The starting design was a 94-residue minibinder that laid its β-strands across a helix of HypA, the hydrogenase maturation nickel metallochaperone from Butyricicoccus.

Target: MHEGAVCREILLIAERAAQQHGIRDITGITLAVGAQSCVNPAQLQFFFEIAKQGTQASHAVLTIEQDDTITGARQEFVRGIEGD

Starting binder: EKYRIYFYNIEDPDDPDLVLILELSDDTFSLSLYNDDDDEIFSIKGPYAYYEEDDENIYLYFYSEELDDYGTLTAEIEDDDKLKLYDKDFIKIQ

The two are predicted to dock like this:
């Protein structure tokens, strides 16, 4: 999975979650990645810093956490969001 | 003017996986990511500014309607053919 596509998916999931919880200003997003993930964290952070601009996540900090308990084909999960 | 940076898959280092293109038009920029099928993954656009007193920088402005707020990214001019955004070098096309 390319980091750009993961980044776009993260933003879509975070925006949907923000809508469902009445959050207007997303200030934090936590992504869990498994041991089999092909994501480079530094490259994902770079794409995120660009892709978030102009969205309700433009103030958000992306936190990437390693979670070795993740199994199966999907290796990247939005664990949660924070905001106002 | 257009500038680009390629990102490569470790499996095929001679073929880029992704290309990020910065285009500067009259008074606007676009910054767009494409995959190897030329699909646009994301694109951001806005005005840019270049100031005579600060001739090594181009300022890219972004507006979030949801937040009613502006953000700014800075592209540093390295030479005639190169811009740096964060720690990434964008090379002029042609």
């Amino acid at each position: 999975m390319h980091e750009g596509a993961v980044c776009r998916e993260i933003l879509l999931i975070a925006e949907r979650a923000a809508q469902q919880h009445g959050i207007r200003d997303i200030t934090g997003i936590t992504l869990a990645v498994g041991a089999q993930s092909c994501v480079n964290p530094a490259q994902l952070q770079f794409f995120f810093e660009i892709a978030k601009q102009g969205t309700q996540a433009s103030h958000a900090v992306l936190t990437i956490e390693q979670d070795d308990t993740i199994t199966g084909a999907r290796q990247e999960f939005v664990r949660g969001i924070e905001g106002d | 003017e257009k500038y680009r940076i390629y990102f490569y898959n470790i499996e095929d280092p001679d073929d880029p996986d992704l290309v990020l293109i910065l285009e500067l038009s009259d008074d606007t920029f676009s910054l767009s990511l494409y995959n190897d099928d030329d699909d646009e993954i994301f694109s951001i656009k806005g005005p840019y500014a270049y100031y005579e007193e600060d001739d090594e920088n181009i300022y890219l402005y972004f507006y979030s309607e949801e937040l009613d707020d502006y953000g700014t990214l800075t592209a540093e001019i390295e030479d005639d053919d190169k811009l740096k955004l964060y720690d990434k070098d964008f090379i002029k096309i042609q």

The binder's Phe7, Leu18, Leu20, Leu31, Leu33, Phe42 and Ile44 covered a hydrophobic patch formed by target Phe46, Phe47 and Ile50. Alongside, the binder's stretch from Phe62 to Asp69 followed the target's polar loop from Gln53 to His59 and reached its Arg24 and Asp25. All structures and outcomes here came from computational prediction rather than measurement, and real binding may differ.

The first round made the replacements F7V, D17T and L67N, and predicted binding worsened. Binder Phe7 had rested on both target phenylalanines, and Leu67 on target Arg24, Asp25 and Gln56. Losing nonpolar surface may have hurt, but the variant could not be placed reliably.

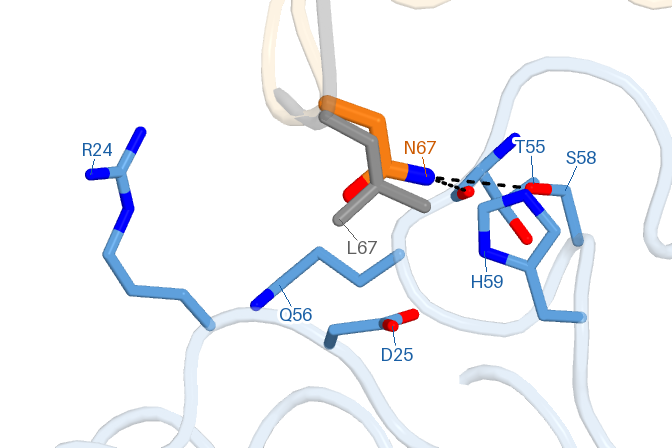
L67N near target Arg24, Asp25 and Gln56, with the old side chain gray, the new one orange and target residues blue. Dashes in these pictures mark polar contacts in a single prediction; the text follows the consensus of the predictions, so the two can differ.

With L31A, Y63F and E66I, the complex was expected to be far less stable, and its geometry was uncertain. Binder Leu31 had touched target Ile50, which alanine might not reach. Tyr63 had only grazed target Gly54, while Glu66 had met target Arg24 and Gln56.

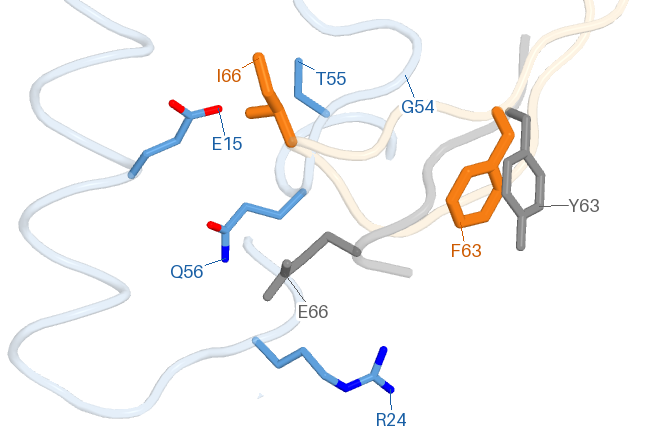
E66I and Y63F overlaid on the earlier pose, near target Arg24, Gly54 and Gln56.

When the binder took on G71Q, L85M and K88Y, its modelled engagement was severely impaired. Gly71 and Leu85 had scarcely reached HypA, and Lys88 had leaned on target Phe46. Added bulk was a possible cause, though no dependable structure emerged to show it.

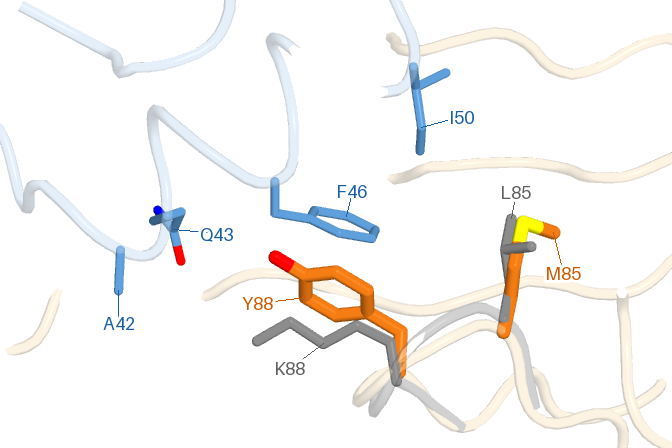
K88Y and L85M overlaid on the earlier pose, near target Phe46 and Ile50.

Against the incumbent, still the starting design, L18I, L67E and L85M lost heavily on predicted binding. Binder Leu18 had contacted target His2 and Phe47. Glutamate at 67 might have been repelled by target Asp25, but the new arrangement was unresolved.

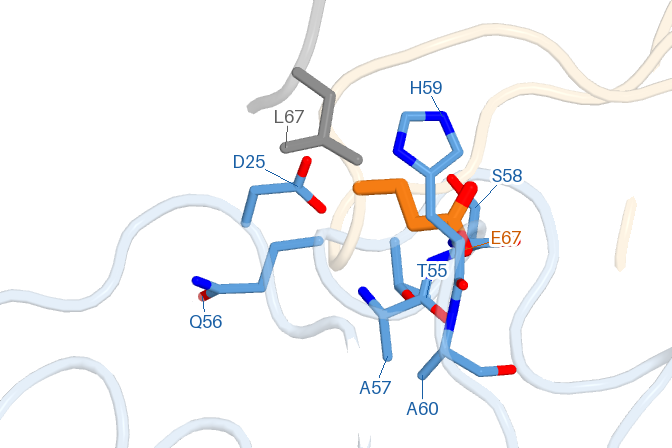
L67E overlaid on the earlier pose, near target Asp25, Gln56 and His59.

Next came L33H, F42M and E66M, and computed binding worsened sharply, leaving no trustworthy placement. Binder Leu33 and Phe42 had both covered target Phe47, so a polar histidine and a missing phenyl ring plausibly weakened the same patch.

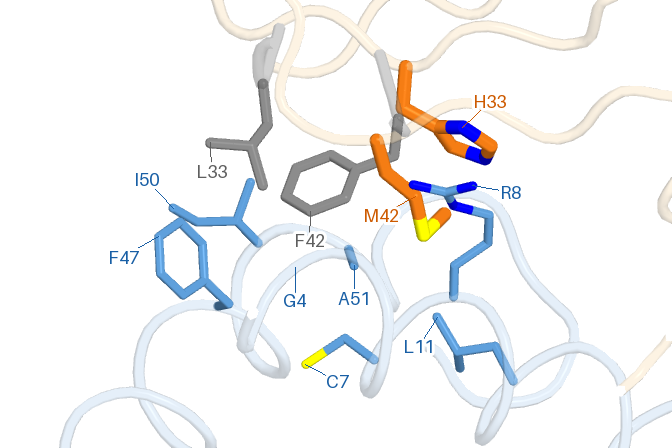
F42M and L33H beside target Phe47, Ile50 and Ala51.

Once the binder acquired F7M, F42M and K88E, the predicted complex was far less stable and poorly defined. All three original residues had lain against target Phe46 or Phe47. Flexible methionines may have been poor substitutes for flat rings there.

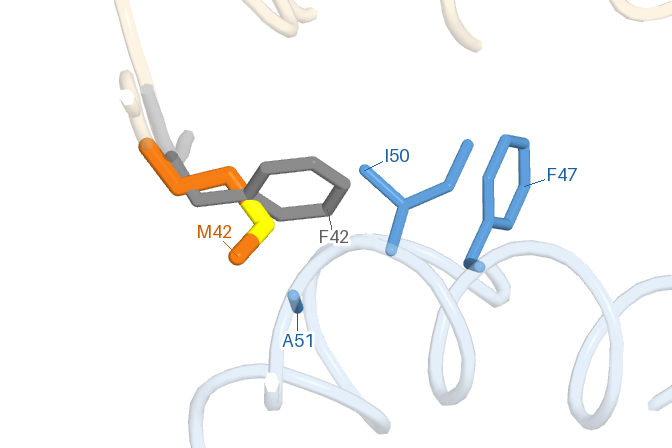
F42M overlaid on the earlier pose, near target Phe47, Ile50 and Ala51.

With D69E and K88Y, engagement was expected to be badly impaired. Binder Asp69 had hydrogen-bonded to target His59, and Lys88 had touched target Phe46. Both replacements could in principle do the same jobs, and without a credible model the loss went unexplained.

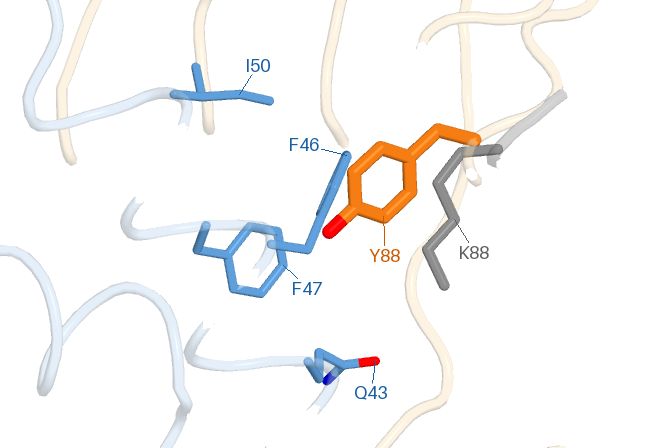
K88Y overlaid on the earlier pose, near target Gln43 and Phe46.

Set against the incumbent, I10N, L18E and G71N won by a wide margin on predicted binding and were carried forward. Binder Glu18 gave up leucine's contact with target Phe47 but hydrogen-bonded to the backbone of target Gly4, despite the like charge of target Glu3 nearby. Where glycine had offered almost nothing, binder Asn71 lay against target Gln53 and hydrogen-bonded to it and to the backbone of target Ser58. Binder Asn10, like the isoleucine before it, made no lasting contact. The new hydrogen bonds at the margins of the hydrophobic patch were a likely source of the gain, although no replacement was tested alone.

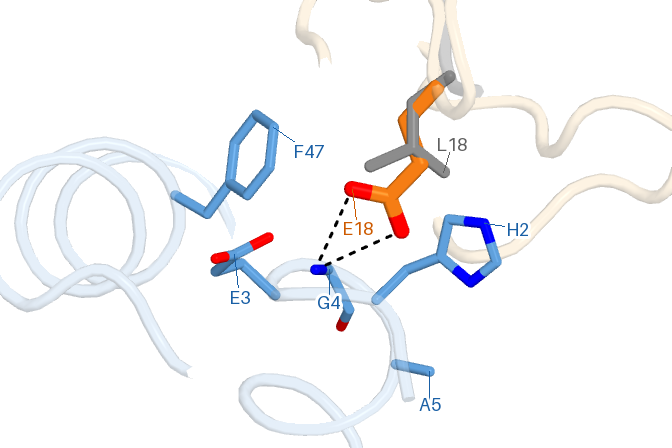
L18E beside target His2, Glu3, Gly4 and Phe47.

The following round brought D17Q and F62Y, and modelled binding worsened greatly. Binder Gln17 lost the aspartate's contact with target His2, while Tyr62 stayed on target Gln53. Binder Asn71 also lost its packing on that glutamine and its bond to target Ser58, suggesting a disturbed fit along the loop.

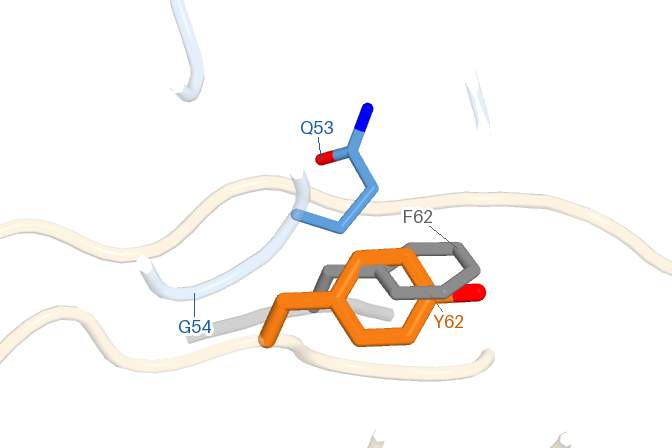
F62Y beside target Gln53 and Gly54.

Given F62Y and E66F, the complex was computed to be far less stable. Binder Tyr62 added a hydrogen bond to target Gln53 and Phe66 reached target Thr55, but Leu67 lost both its packing and its backbone bond to target Arg24. Those losses may have outweighed the additions.

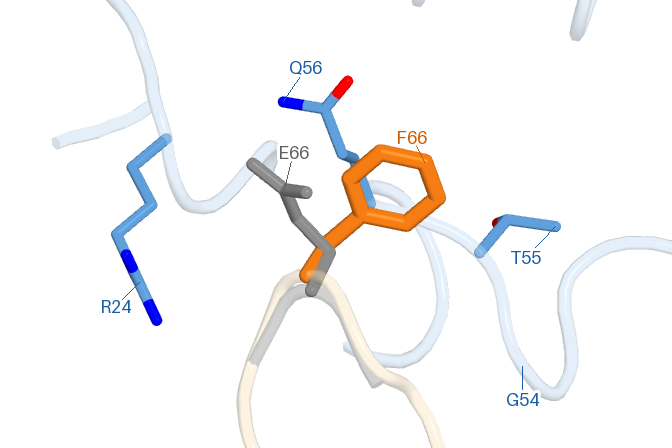
E66F beside target Arg24, Thr55 and Gln56.

When the binder took on L33R, L67Y and D69Y, predicted engagement was strongly impaired, with no reliable docking. Arginine presumably brought charge into the nonpolar site by target Gly4 and Phe47. The tyrosines may also have crowded target His59, which binder Leu67 and Asp69 had both contacted.

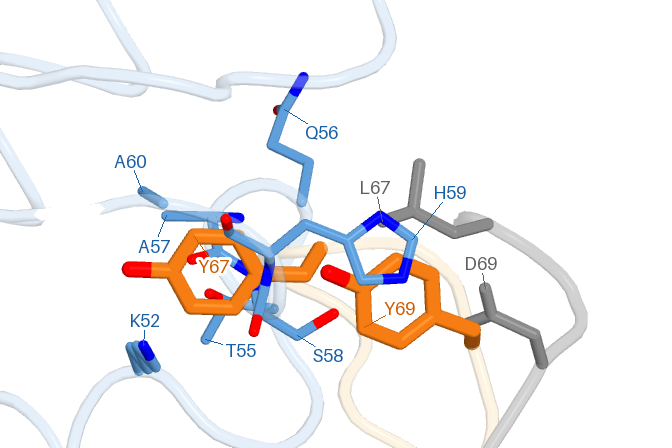
L67Y and D69Y overlaid on the earlier pose, near target Gln56 and His59.

Against the incumbent, E18R, I41L and L67V lost badly on expected binding. Arginine could not accept a backbone hydrogen bond from target Gly4 as glutamate could, and the other replacements reshaped side chains that had touched target Arg8 and Arg24. The model was too uncertain to separate these possibilities.

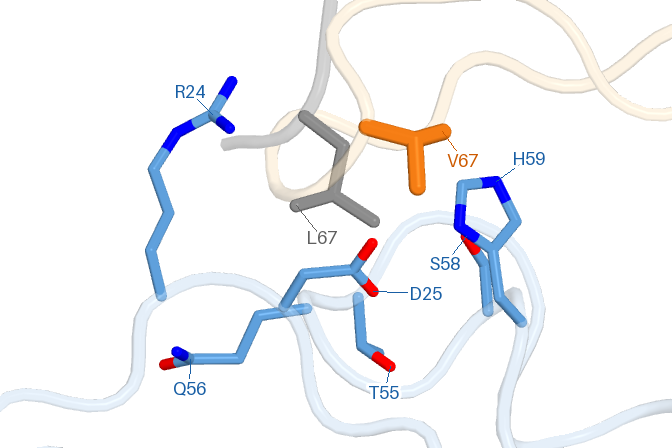
L67V overlaid on the earlier pose, near target Arg24, Asp25 and Gln56.

Then came F7Y and F62L, and predicted binding held about level, leaving the incumbent in place. Binder Leu62 kept the contact with target Gln53, so a ring seemed unnecessary there. Tyr7 lost steady contact with target Gln43, Phe46 and Phe47, and the contacts did not explain why the pair cost so little.

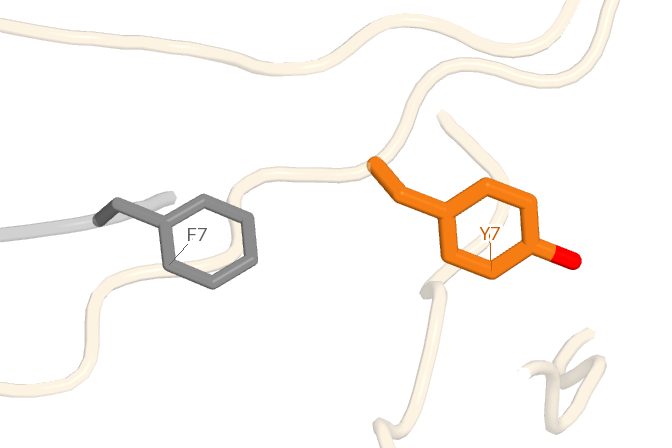
F7Y with the old binder overlaid on the new pose and no target residue near enough to draw.

With L33I and K88A, the modelled complex was less stable. Binder Ile33 kept target Phe47 but lost target Gly4, and Ala88 still touched target Phe46. Binder Ile44 traded target Ile50 and Ala51 for Gln53, which may have loosened the hydrophobic centre.

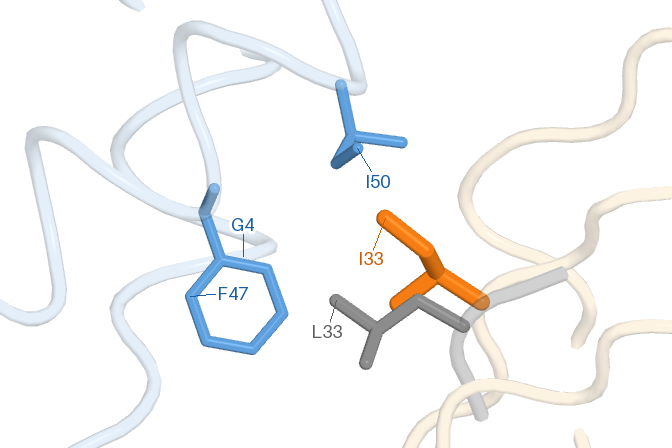
L33I beside target Gly4, Phe47 and Ile50.

On taking I41P and K88W, the binder was expected to engage far more weakly, and its position became uncertain. Ile41 had rested against target Arg8 from within a strand, where proline removes a backbone hydrogen-bond donor and tends to distort the sheet. Tryptophan may also have been too large beside target Phe46.

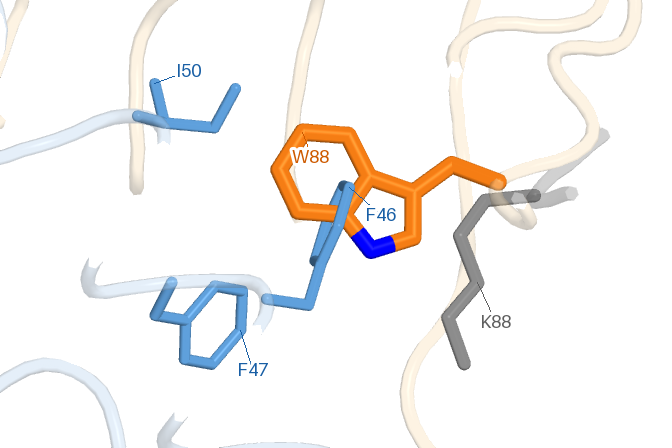
K88W overlaid on the earlier pose, near target Phe46, Phe47 and Ile50.

Compared with the incumbent, F62V and K88Y won on predicted binding, and both were kept. Binder Val62 stayed on target Gln53, now joined by binder Ile44 and Leu73, perhaps because the smaller side chain made room. Tyr88 offered target Phe46 an aromatic partner in place of a flexible lysine. K88Y had appeared in two heavy losses, so its companions or the background evidently mattered.

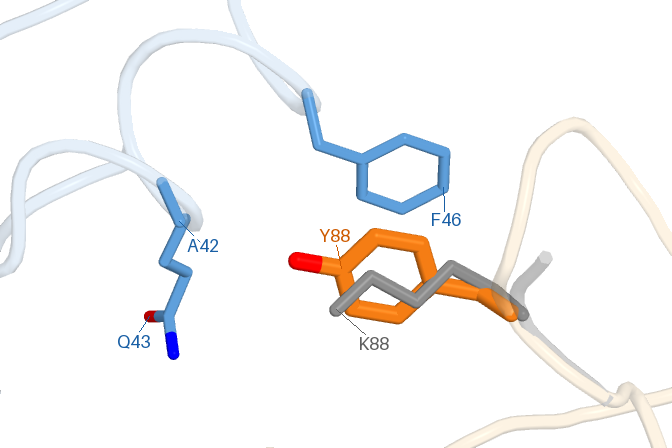
K88Y beside target Ala42, Gln43 and Phe46.

The next replacements were E18N and L67K, and computed binding worsened. Binder Lys67 formed a salt bridge with target Asp25 but gave up leucine's packing on target Arg24 and Gln56. Asn18 removed the like charge near target Glu3, yet also lost the bond to target Gly4. Better charge matching apparently did not repay the lost fit.

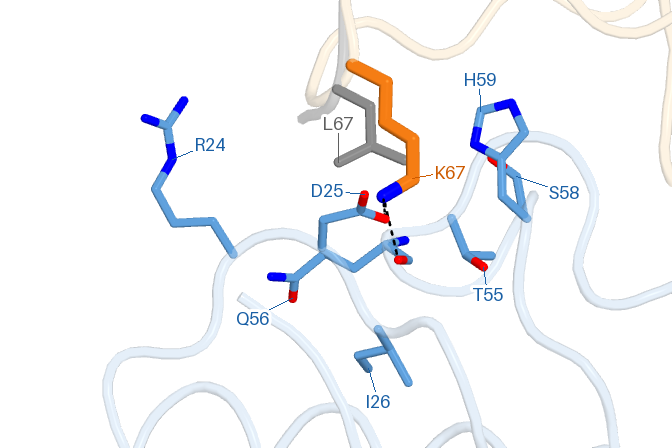
L67K beside target Arg24, Asp25, Gln56 and His59.

Once the binder acquired L31D and Y88F, the complex was predicted to be less stable. Binder Phe88 remained on target Phe46, whereas Asp31 hardly reached target Ile50, which leucine had covered. A carboxylate facing that nonpolar surface was the likelier cause, though the missing hydroxyl could have contributed.

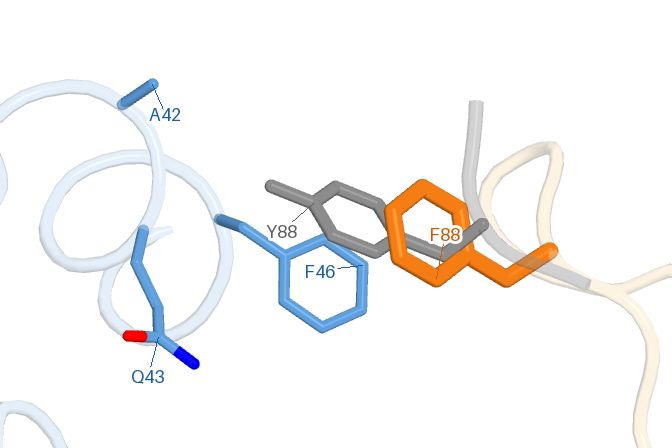
Y88F beside target Ala42, Gln43 and Phe46.

When the binder took on E66V and D69E, its modelled engagement was enhanced, and both were retained. Binder Val66 kept the contact with target Gln56, and the backbones of Val66 and Leu67 regained hydrogen bonds to target Arg24. Glu69 preserved the bond to target His59, while binder Asn71 exchanged its bonds to target Gln53 and the Ser58 backbone for one to the backbone of target Gly54. The binder's loop may have seated better, but neither replacement could be credited alone.

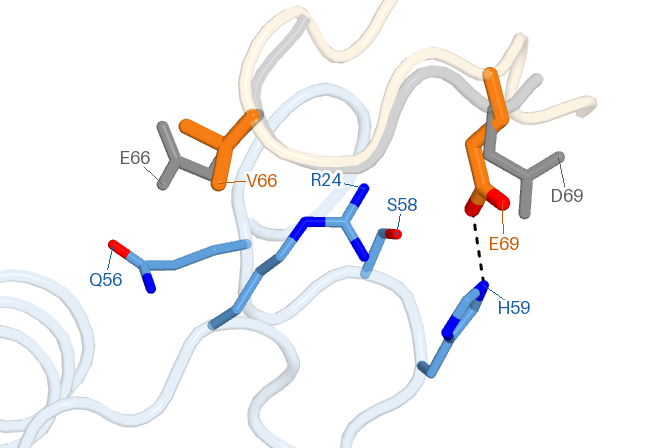
E66V and D69E beside target Arg24, Gln56, Ser58 and His59.

That design was the best of the run, with a confidently modelled interface and far better predicted binding than the start. It carried I10N, L18E, F62V, E66V, D69E, G71N and K88Y.

Final binder: EKYRIYFYNNEDPDDPDEVLILELSDDTFSLSLYNDDDDEIFSIKGPYAYYEEDDENIYLYVYSEVLDEYNTLTAEIEDDDKLKLYDYDFIKIQ

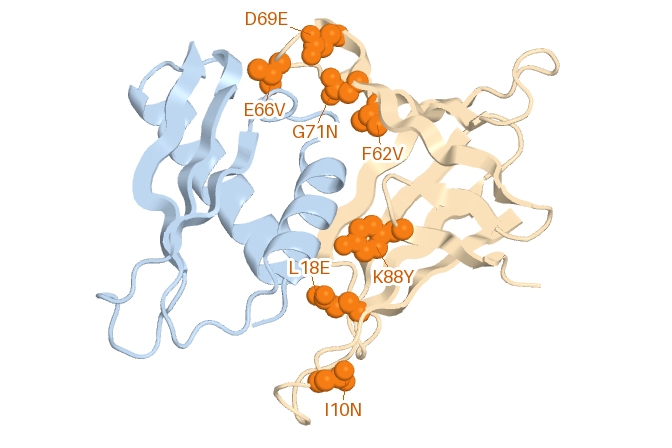
The final complex, with the target pale blue, the binder pale orange and side chains changed from the start as orange spheres.

The predictions favored a hydrophobic cover over target Phe46, Phe47 and Ile50: leucines at binder positions 20, 31 and 33, Phe42 and Ile44, with aromatic rings at 7, 86, 88 and 90 around target Phe46. At the margins they favored hydrogen-bonding side chains, namely glutamate at 18 for the target's Gly4 backbone, asparagine at 71 for its polar loop, and a carboxylate at 69 for its His59. Compact aliphatic residues suited binder positions 62 and 66, with leucine at 67 and the backbone of 66 and 67 bonded to target Arg24.

Because replacements always came in groups, the warnings were inferences. The predictions disfavored designs with polar or charged residues at binder positions 31 and 33, methionine at 42, proline at 41, tyrosine at 62, or any of the substitutes tried for Leu67, even the one that gained a salt bridge.